Side-chain variants of a minibinder against PrtN

The target was PrtN, a protein from the Pseudomonadaceae that activates pyocin production. The site combined short strands with neighboring loops and helices, and the binder was a helical miniprotein of 78 residues.

Target sequence: MNEQSPIQRLTDELEHDLTGRYGVMLGSNALWRELGFRSPAAFRVALSRGMIDVPFFTLPNRRGRFALAKDIAGWIACQRHAVQSSEPDGSRNQPMPSNDS

Starting binder: SNMSDAEVIRRIRQTADGLRQQLAKMPGYSPAEIERIARGFEEQFRGPGWREAFYQFLENFKPSPADAAEFDYLQANQ

Modelled complex:
């Protein structure tokens, strides 16, 4: 993905929203919830599989990992674009072997 | 009458300095961009109620013990 104006504009809008709500960075429960996971366990599985291309860092006197709102916004925008051809959530179609979820 | 304004301001600056140091070690951030981000953090605590905003920041980024332990464990096992 290179010079993608629509994705970049979405990223800027998402960054503005995240920054207004959390400031320049996110951590803790806000981090995995805003990345679109429903549980810490789901987040940890995705992280261990390399599915989250967001740079994480630590801060002095703070436990846990943090990420910049701008980087989270960029990742979400890319995920949203990749999901454009199917329902974002709720999985109403598609091949779900367990189906109705 | 416990923590002075100077102490809270120092902690705000200490956090911004930590952010500068961490981002400088990561690829893809120019010095100008890092400075804008760090100043943006400090700007979160401007205006009336800045002490309360910083205490709220500390509480909002405090993971539950279970989440912190599981998150740290998973990160360490990558």
């Amino acid at each position: 993905m290179n010079e993608q104006s629509p994705i970049q504009r979405l990223t800027d809008e998402l960054e503005h929203d995240l920054t207004g709500r959390y400031g320049v960075m996110l951590g803790s429960n806000a981090l995995w919830r805003e990345l679109g996971f429903r549980s810490p366990a789901a987040f940890r599985v995705a992280l261990s599989r390399g599915m989250i291309d967001v740079p994480f860092f630590t801060l002095p006197n703070r436990r846990g990992r943090f990420a910049l709102a701008k980087d989270i916004a960029g990742w979400i925008a890319c995920q949203r674009h990749a999901v454009q051809s199917s329902e974002p959530d709720g999985s109403r179609n598609q091949p779900m072997p367990s189906n109705d979820s | 009458s416990n923590m002075s304004d100077a102490e809270v301001i120092r902690r705000i600056r200490q956090t911004a300095d930590g952010l500068r140091q961490q981002l400088a070690k990561m690829p893809g951030y120019s010095p100008a961009e890092i400075e804008r981000i760090a100043r943006g953090f400090e700007e979160q605590f401007r205006g009336p109620g800045w002490r309360e905003a910083f205490y709220q920041f500390l509480e909002n980024f405090k993971p539950s013990p279970a989440d912190a332990a599981e998150f740290d464990y998973l990160q360490a096992n990558q």

PrtN offered a hydrophobic surface at Val24, Met25, Phe57, Phe66 and Leu68, backbone groups from Gly27 to Ala30, and a basic loop bearing Arg62, Arg63 and Arg65. All structures and binding effects here were computed, not measured, and should be read as predictions.

1. In predicted binding, the p.Glu33Asn/p.Leu74Val variant was impaired relative to the start. Binder Glu33 had formed a salt bridge with target Lys70, and Leu74 had rested against target Arg44 and Leu47. The variant could not be placed reliably, so either the lost charge or the shorter hydrophobic side chain may have been responsible.

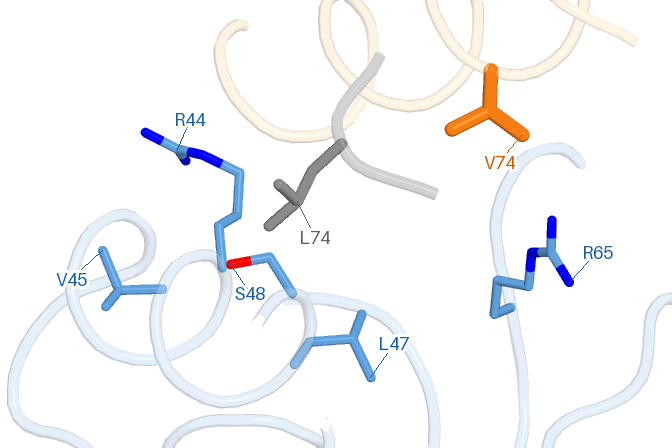
The p.Leu74Val mutation, overlaid on the earlier pose near target Arg44 and Leu47, with the old side chain gray, the new one orange and target residues blue. Only one of the repeated predictions is pictured each time, with dashes for its possible hydrogen bonds; the text follows the consensus of the predictions, so the two can differ.

2. Once p.Ile37Leu was made, the modeled interaction was strengthened, and this became the working design. Both isomers touched target Leu68 from helix 2. Further away, binder Phe61 left target Met25, met Ala30 and gained a backbone hydrogen bond to Ser28. Moving the side-chain branch may have let the binder settle differently.

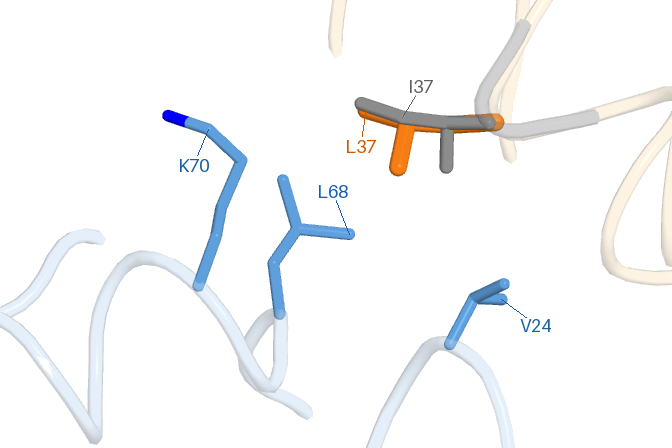
The p.Ile37Leu mutation beside target Val24, Leu68 and Lys70.

3. Under p.Pro63Lys, predicted binding was far worse. The binder's loop proline had lain against target Arg63, whereas lysine found no lasting partner. Binder Leu58 also lost its backbone hydrogen bond to target Arg62, and Phe61 lost target Tyr22 and Ala30. Proline's rigidity probably helped hold this segment in place.

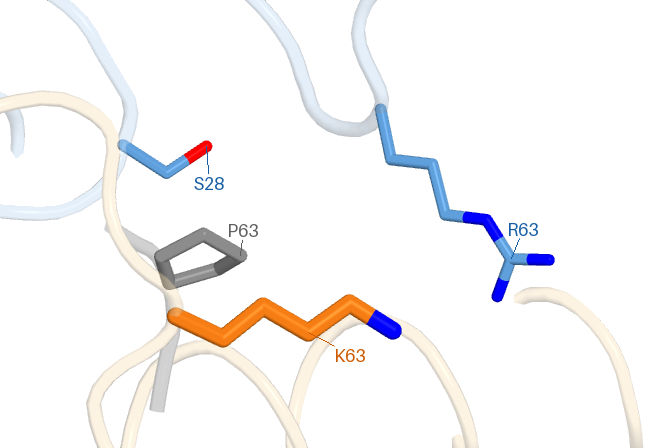
The p.Pro63Lys mutation with target Ser28 and Arg63.

4. The modeled complex suggested that p.Phe61Met/p.Asp67Glu tightened binding, and both mutations were kept. In helix 3, methionine retained the ring's contacts with target Tyr22, Leu26, Gly27, Ala30 and Phe66. In helix 4, Asp67 had paired with target Arg44, while the longer Glu67 lay against target Ser28. These contacts did not readily explain the gain or assign it to either mutation.

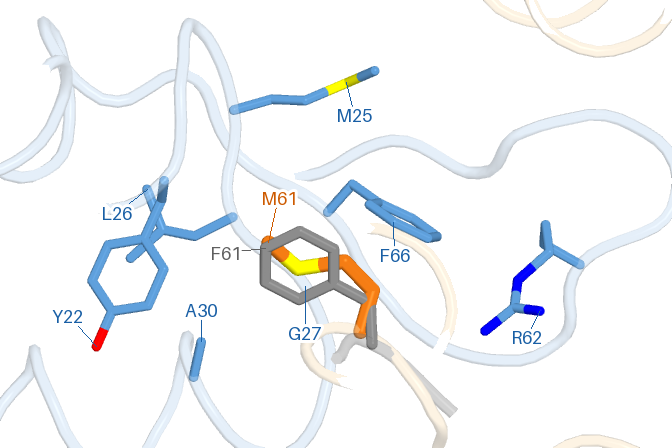
The p.Phe61Met mutation among target Tyr22, Leu26, Gly27, Ala30 and Phe66.

5. The p.Leu37Met/p.Met61Glu variant gained predicted affinity and became the working design. Binder Met37 stayed on target Leu68. Glu61 gave up target Tyr22 and Ala30 but added a hydrogen bond to the backbone of Gly27. A polar group may suit that stretch of main chain, although the two mutations were not separated.

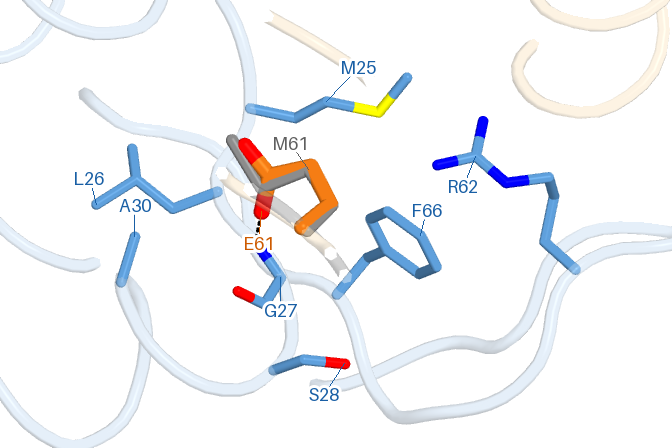
The p.Met61Glu mutation near target Leu26, Gly27, Ser28 and Phe66.

6. Following p.Thr15Trp/p.Tyr29Ile, the binder was expected to bind far less tightly. In helix 1, Thr15 had only grazed the target, while tryptophan reached target Leu59 and Arg62 and bonded to the Pro60 backbone. In the binder's following loop, however, isoleucine lost tyrosine's packing against target Pro55 and Leu68 and its hydrogen bond to Asp71. Those losses may have outweighed the gains, or tryptophan may have displaced helix 1, where Gln22 and Leu23 also lost contacts.

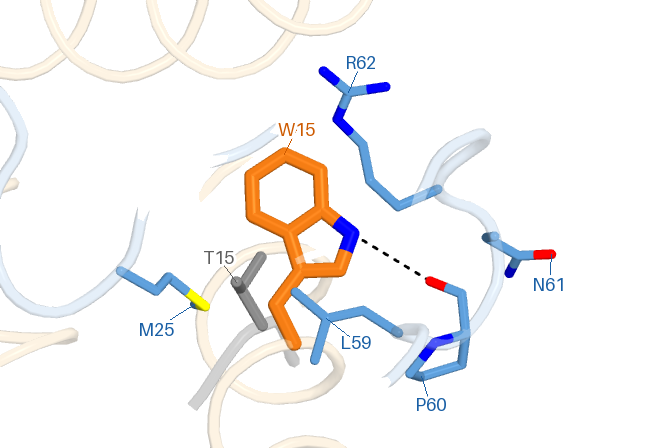
The p.Thr15Trp mutation beside target Leu59, Pro60 and Arg62.

7. In computed binding, the p.Leu19Ile/p.Leu58Gly variant was severely impaired. Binder Leu19 had sat against target Met25 and Phe57, while Leu58 only brushed target Arg62. No reliable complex emerged to explain the result, though a β-branched residue in helix 1 and a glycine in helix 3 could each weaken their helix.

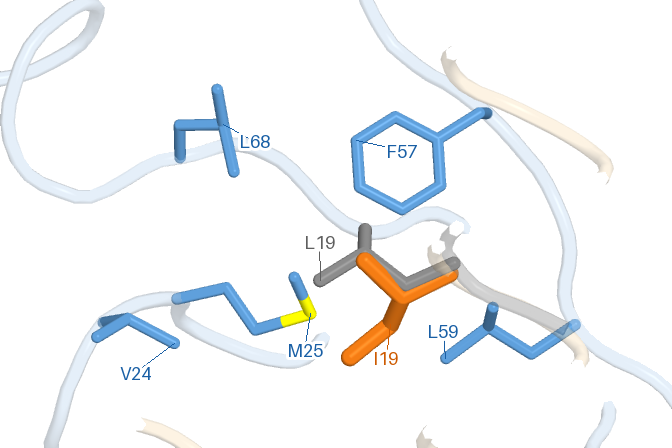
The p.Leu19Ile mutation with target Met25, Phe57 and Leu68.

8. With p.Glu61Asp/p.Lys62Arg in place, the predicted interaction was undermined. Binder Asp61 formed a salt bridge with target Arg62 but lost Leu26 and the hydrogen bonds to Gly27 and Ser28. At binder position 62, either base merely skimmed target Ser28 and Asn29. The new ion pair may have been a poor exchange for those bonds.

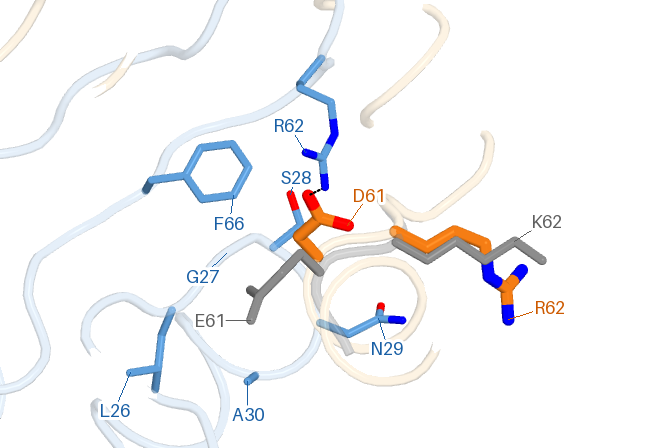
The p.Glu61Asp/p.Lys62Arg mutations near target Gly27, Ser28, Asn29 and Arg62.

9. Modeling indicated that p.Glu61Ser tightened binding, and it was carried forward. Serine stayed against target Gly27 and Phe66, kept the backbone bond to Ser28, and bonded to Arg62 through both side chain and backbone. Binder Phe57 also reached target Phe66. A small hydroxyl side chain plausibly allowed a closer fit.

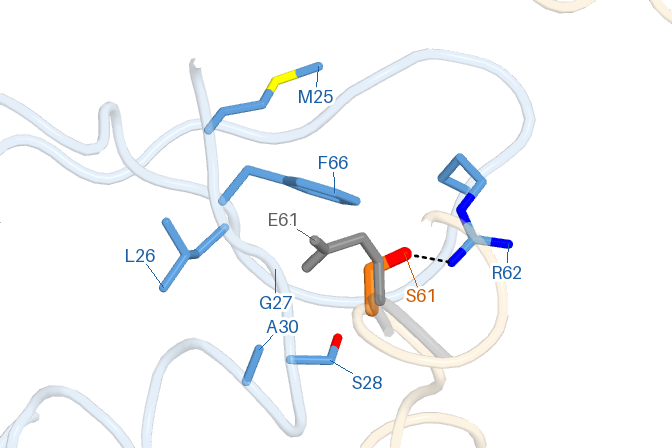
The p.Glu61Ser mutation among target Gly27, Ser28, Arg62 and Phe66.

10. Under p.Ser61Tyr, computed binding was much worse. Tyrosine bonded to the backbone of target Tyr22 and Met25 but gave up serine's bonds to Ser28 and Arg62. Binder Phe57 lost target Phe66, and binder Asn60 lost target Tyr22 and Ala30. The ring apparently made its own contacts at its neighbors' expense.

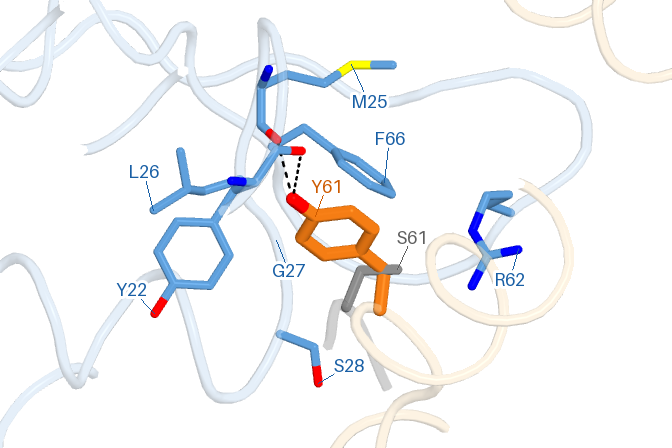
The p.Ser61Tyr mutation with target Tyr22, Met25, Gly27 and Phe66.

11. The p.Leu19Ile/p.Gln22Trp variant lost predicted affinity. In helix 1, Trp22 kept glutamine's contacts with target Phe57 and Thr58 and added a bond to the Thr58 backbone. Binder Ile19 still touched target Met25, but both it and binder Met26 lost target Phe57. Poorer coverage of that ring was a likely cost, to which either mutation could have contributed.

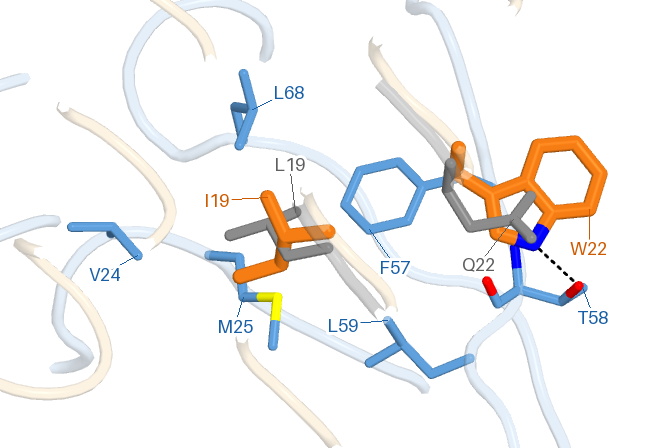
The p.Leu19Ile/p.Gln22Trp mutations beside target Met25, Phe57 and Thr58.

12. After p.Leu19Arg/p.Pro63Ile, the binder was predicted to hold the target far less tightly. There was no dependable pose to inspect. Arginine put a charge where leucine had met the nonpolar target Met25 and Phe57, and isoleucine removed the loop proline, by then only lightly in contact. Either could have been damaging.

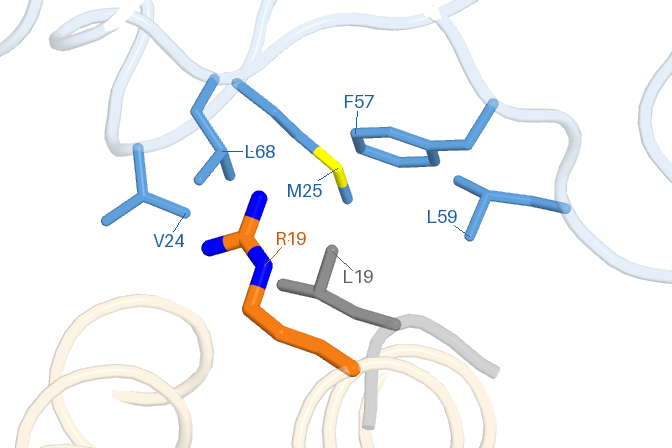
The p.Leu19Arg mutation, overlaid on the earlier pose near target Met25 and Phe57.

13. Modeled binding of the p.Lys62Pro variant was greatly impaired. The backbone of binder Lys62 had been hydrogen bonded to target Asn29, whereas proline bonded to target Arg63. Binder Ser64 and Glu67 met target Asn61, while contacts with target Tyr22, Gly27 and Ala30 were lost. Proline lacks an amide hydrogen and restricts the backbone, so it probably redirected the loop.

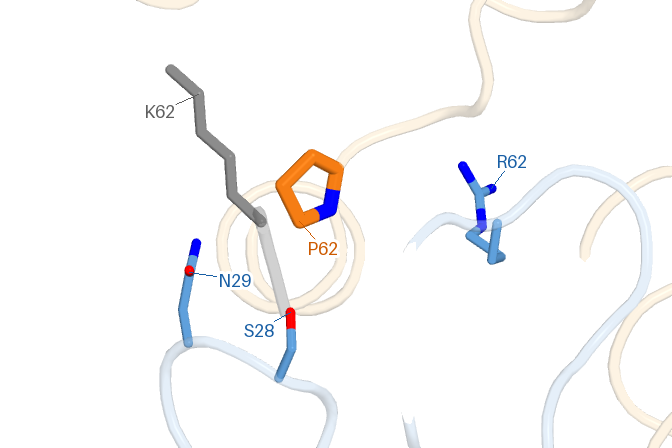
The p.Lys62Pro mutation with target Ser28, Asn29 and Arg62.

14. Once p.Ala68Arg was made, the predicted interaction was roughly preserved, and the working design stayed as it was. Both residues touched target Arg63 from helix 4, although binder Lys62 lost a backbone bond to target Asn29. The long side chain may have been able to turn its charge away from the target's arginine.

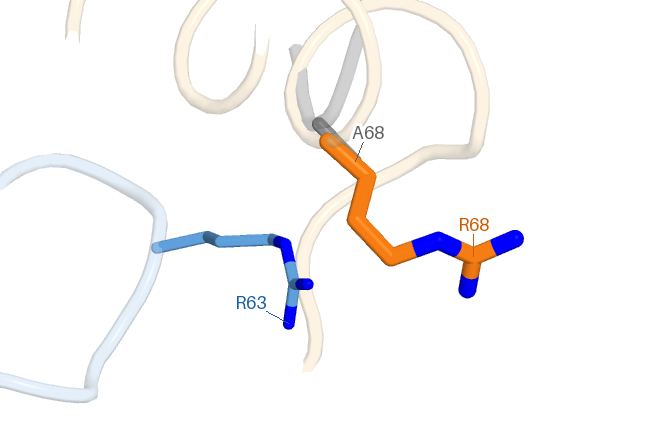
The p.Ala68Arg mutation beside target Arg63.

15. With p.Ser61Gln/p.Ala68Tyr, binding was computed to be far worse. Binder Gln61 kept target Ser28 and Phe66 but lost Gly27 and Arg62, and Tyr68 did not hold alanine's contact with target Arg63. Neighboring backbone bonds to target Asn29 and Ala30 also disappeared. The resemblance to step 10 suggested crowding at position 61, though Tyr68 may have shared the blame.

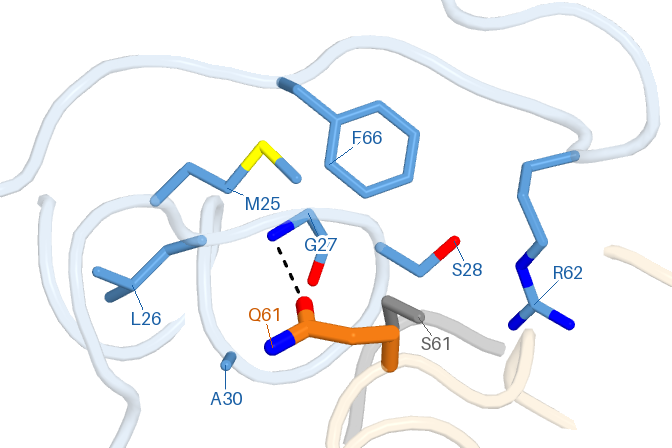
The p.Ser61Gln mutation near target Gly27, Ser28, Arg62 and Phe66.

16. The modeled complex suggested that p.Pro63Tyr loosened binding. Tyrosine lay against target Arg63 and Gly64, where proline had made only glancing contact, but binder Ala68 lost target Arg63. As in step 3, proline's value seemed to lie in shaping the loop.

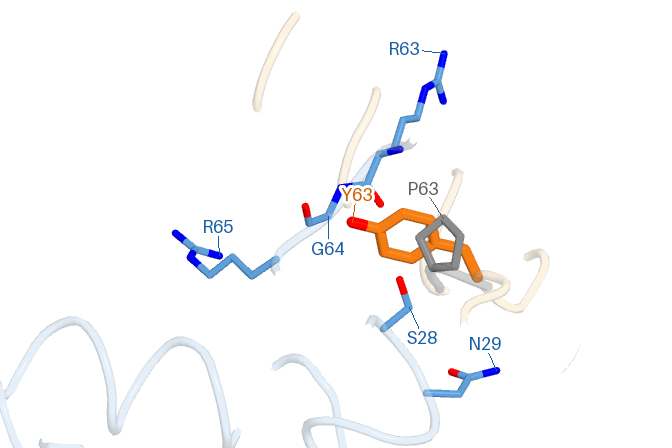
The p.Pro63Tyr mutation with target Ser28, Arg63 and Gly64.

17. The p.Met26Ile/p.Asn60Gln variant kept about the same predicted affinity and was not adopted. In the binder's first connecting loop, isoleucine covered target Pro55 and Phe57 as methionine had. In helix 3, Gln60 stayed on target Tyr22 and traded the backbone bond with Ala30 for a bond to the Arg21 backbone, possibly an even exchange.

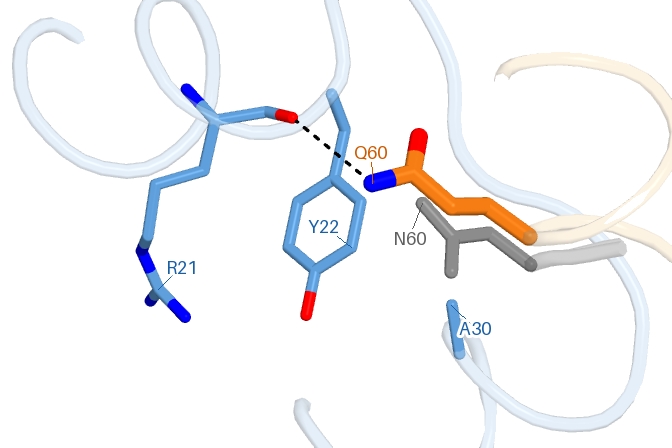
The p.Asn60Gln mutation beside target Arg21, Tyr22 and Ala30.

The best design was that of step 9, which carried p.Ile37Met/p.Phe61Ser/p.Asp67Glu relative to the start and was predicted to bind far better.

Final binder: SNMSDAEVIRRIRQTADGLRQQLAKMPGYSPAEIERMARGFEEQFRGPGWREAFYQFLENSKPSPAEAAEFDYLQANQ

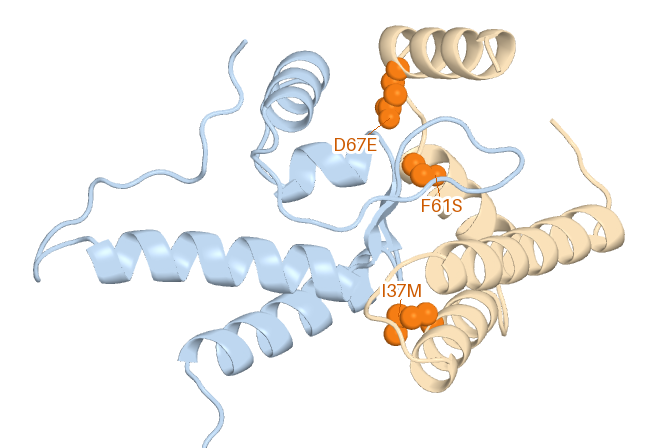
The whole final complex, with the target pale blue, the binder pale orange and side chains that differ from the start as orange spheres.

The predictions favored a binder that covered PrtN's hydrophobic surface with nonpolar side chains, here its own Leu19, Leu23, Met26, Met37, Phe41 and Phe57. Around these, binder Tyr29, Glu33 and Asp72 made polar links to target Asp71, Lys70 and Arg63, respectively, and binder Phe71 lay along the basic loop. Beside target Gly27 to Ala30, the models preferred a small, hydrogen-bonding serine at binder position 61, a backbone free to bond at 62, and proline at 63. Size alone was no guarantee at 61, since the paired variant carrying aspartate fell behind glutamate.

The models tolerated arginine at binder position 68 and conservative changes made together at 26 and 60. They disfavored replacing Ser61 with a bulky residue, putting proline at 62 or removing it from 63. Variants that replaced Leu19, Tyr29 or Glu33 also fared worse, though always alongside a second mutation. New aromatic side chains often added local contacts, but contacts elsewhere were lost and predicted binding fell each time.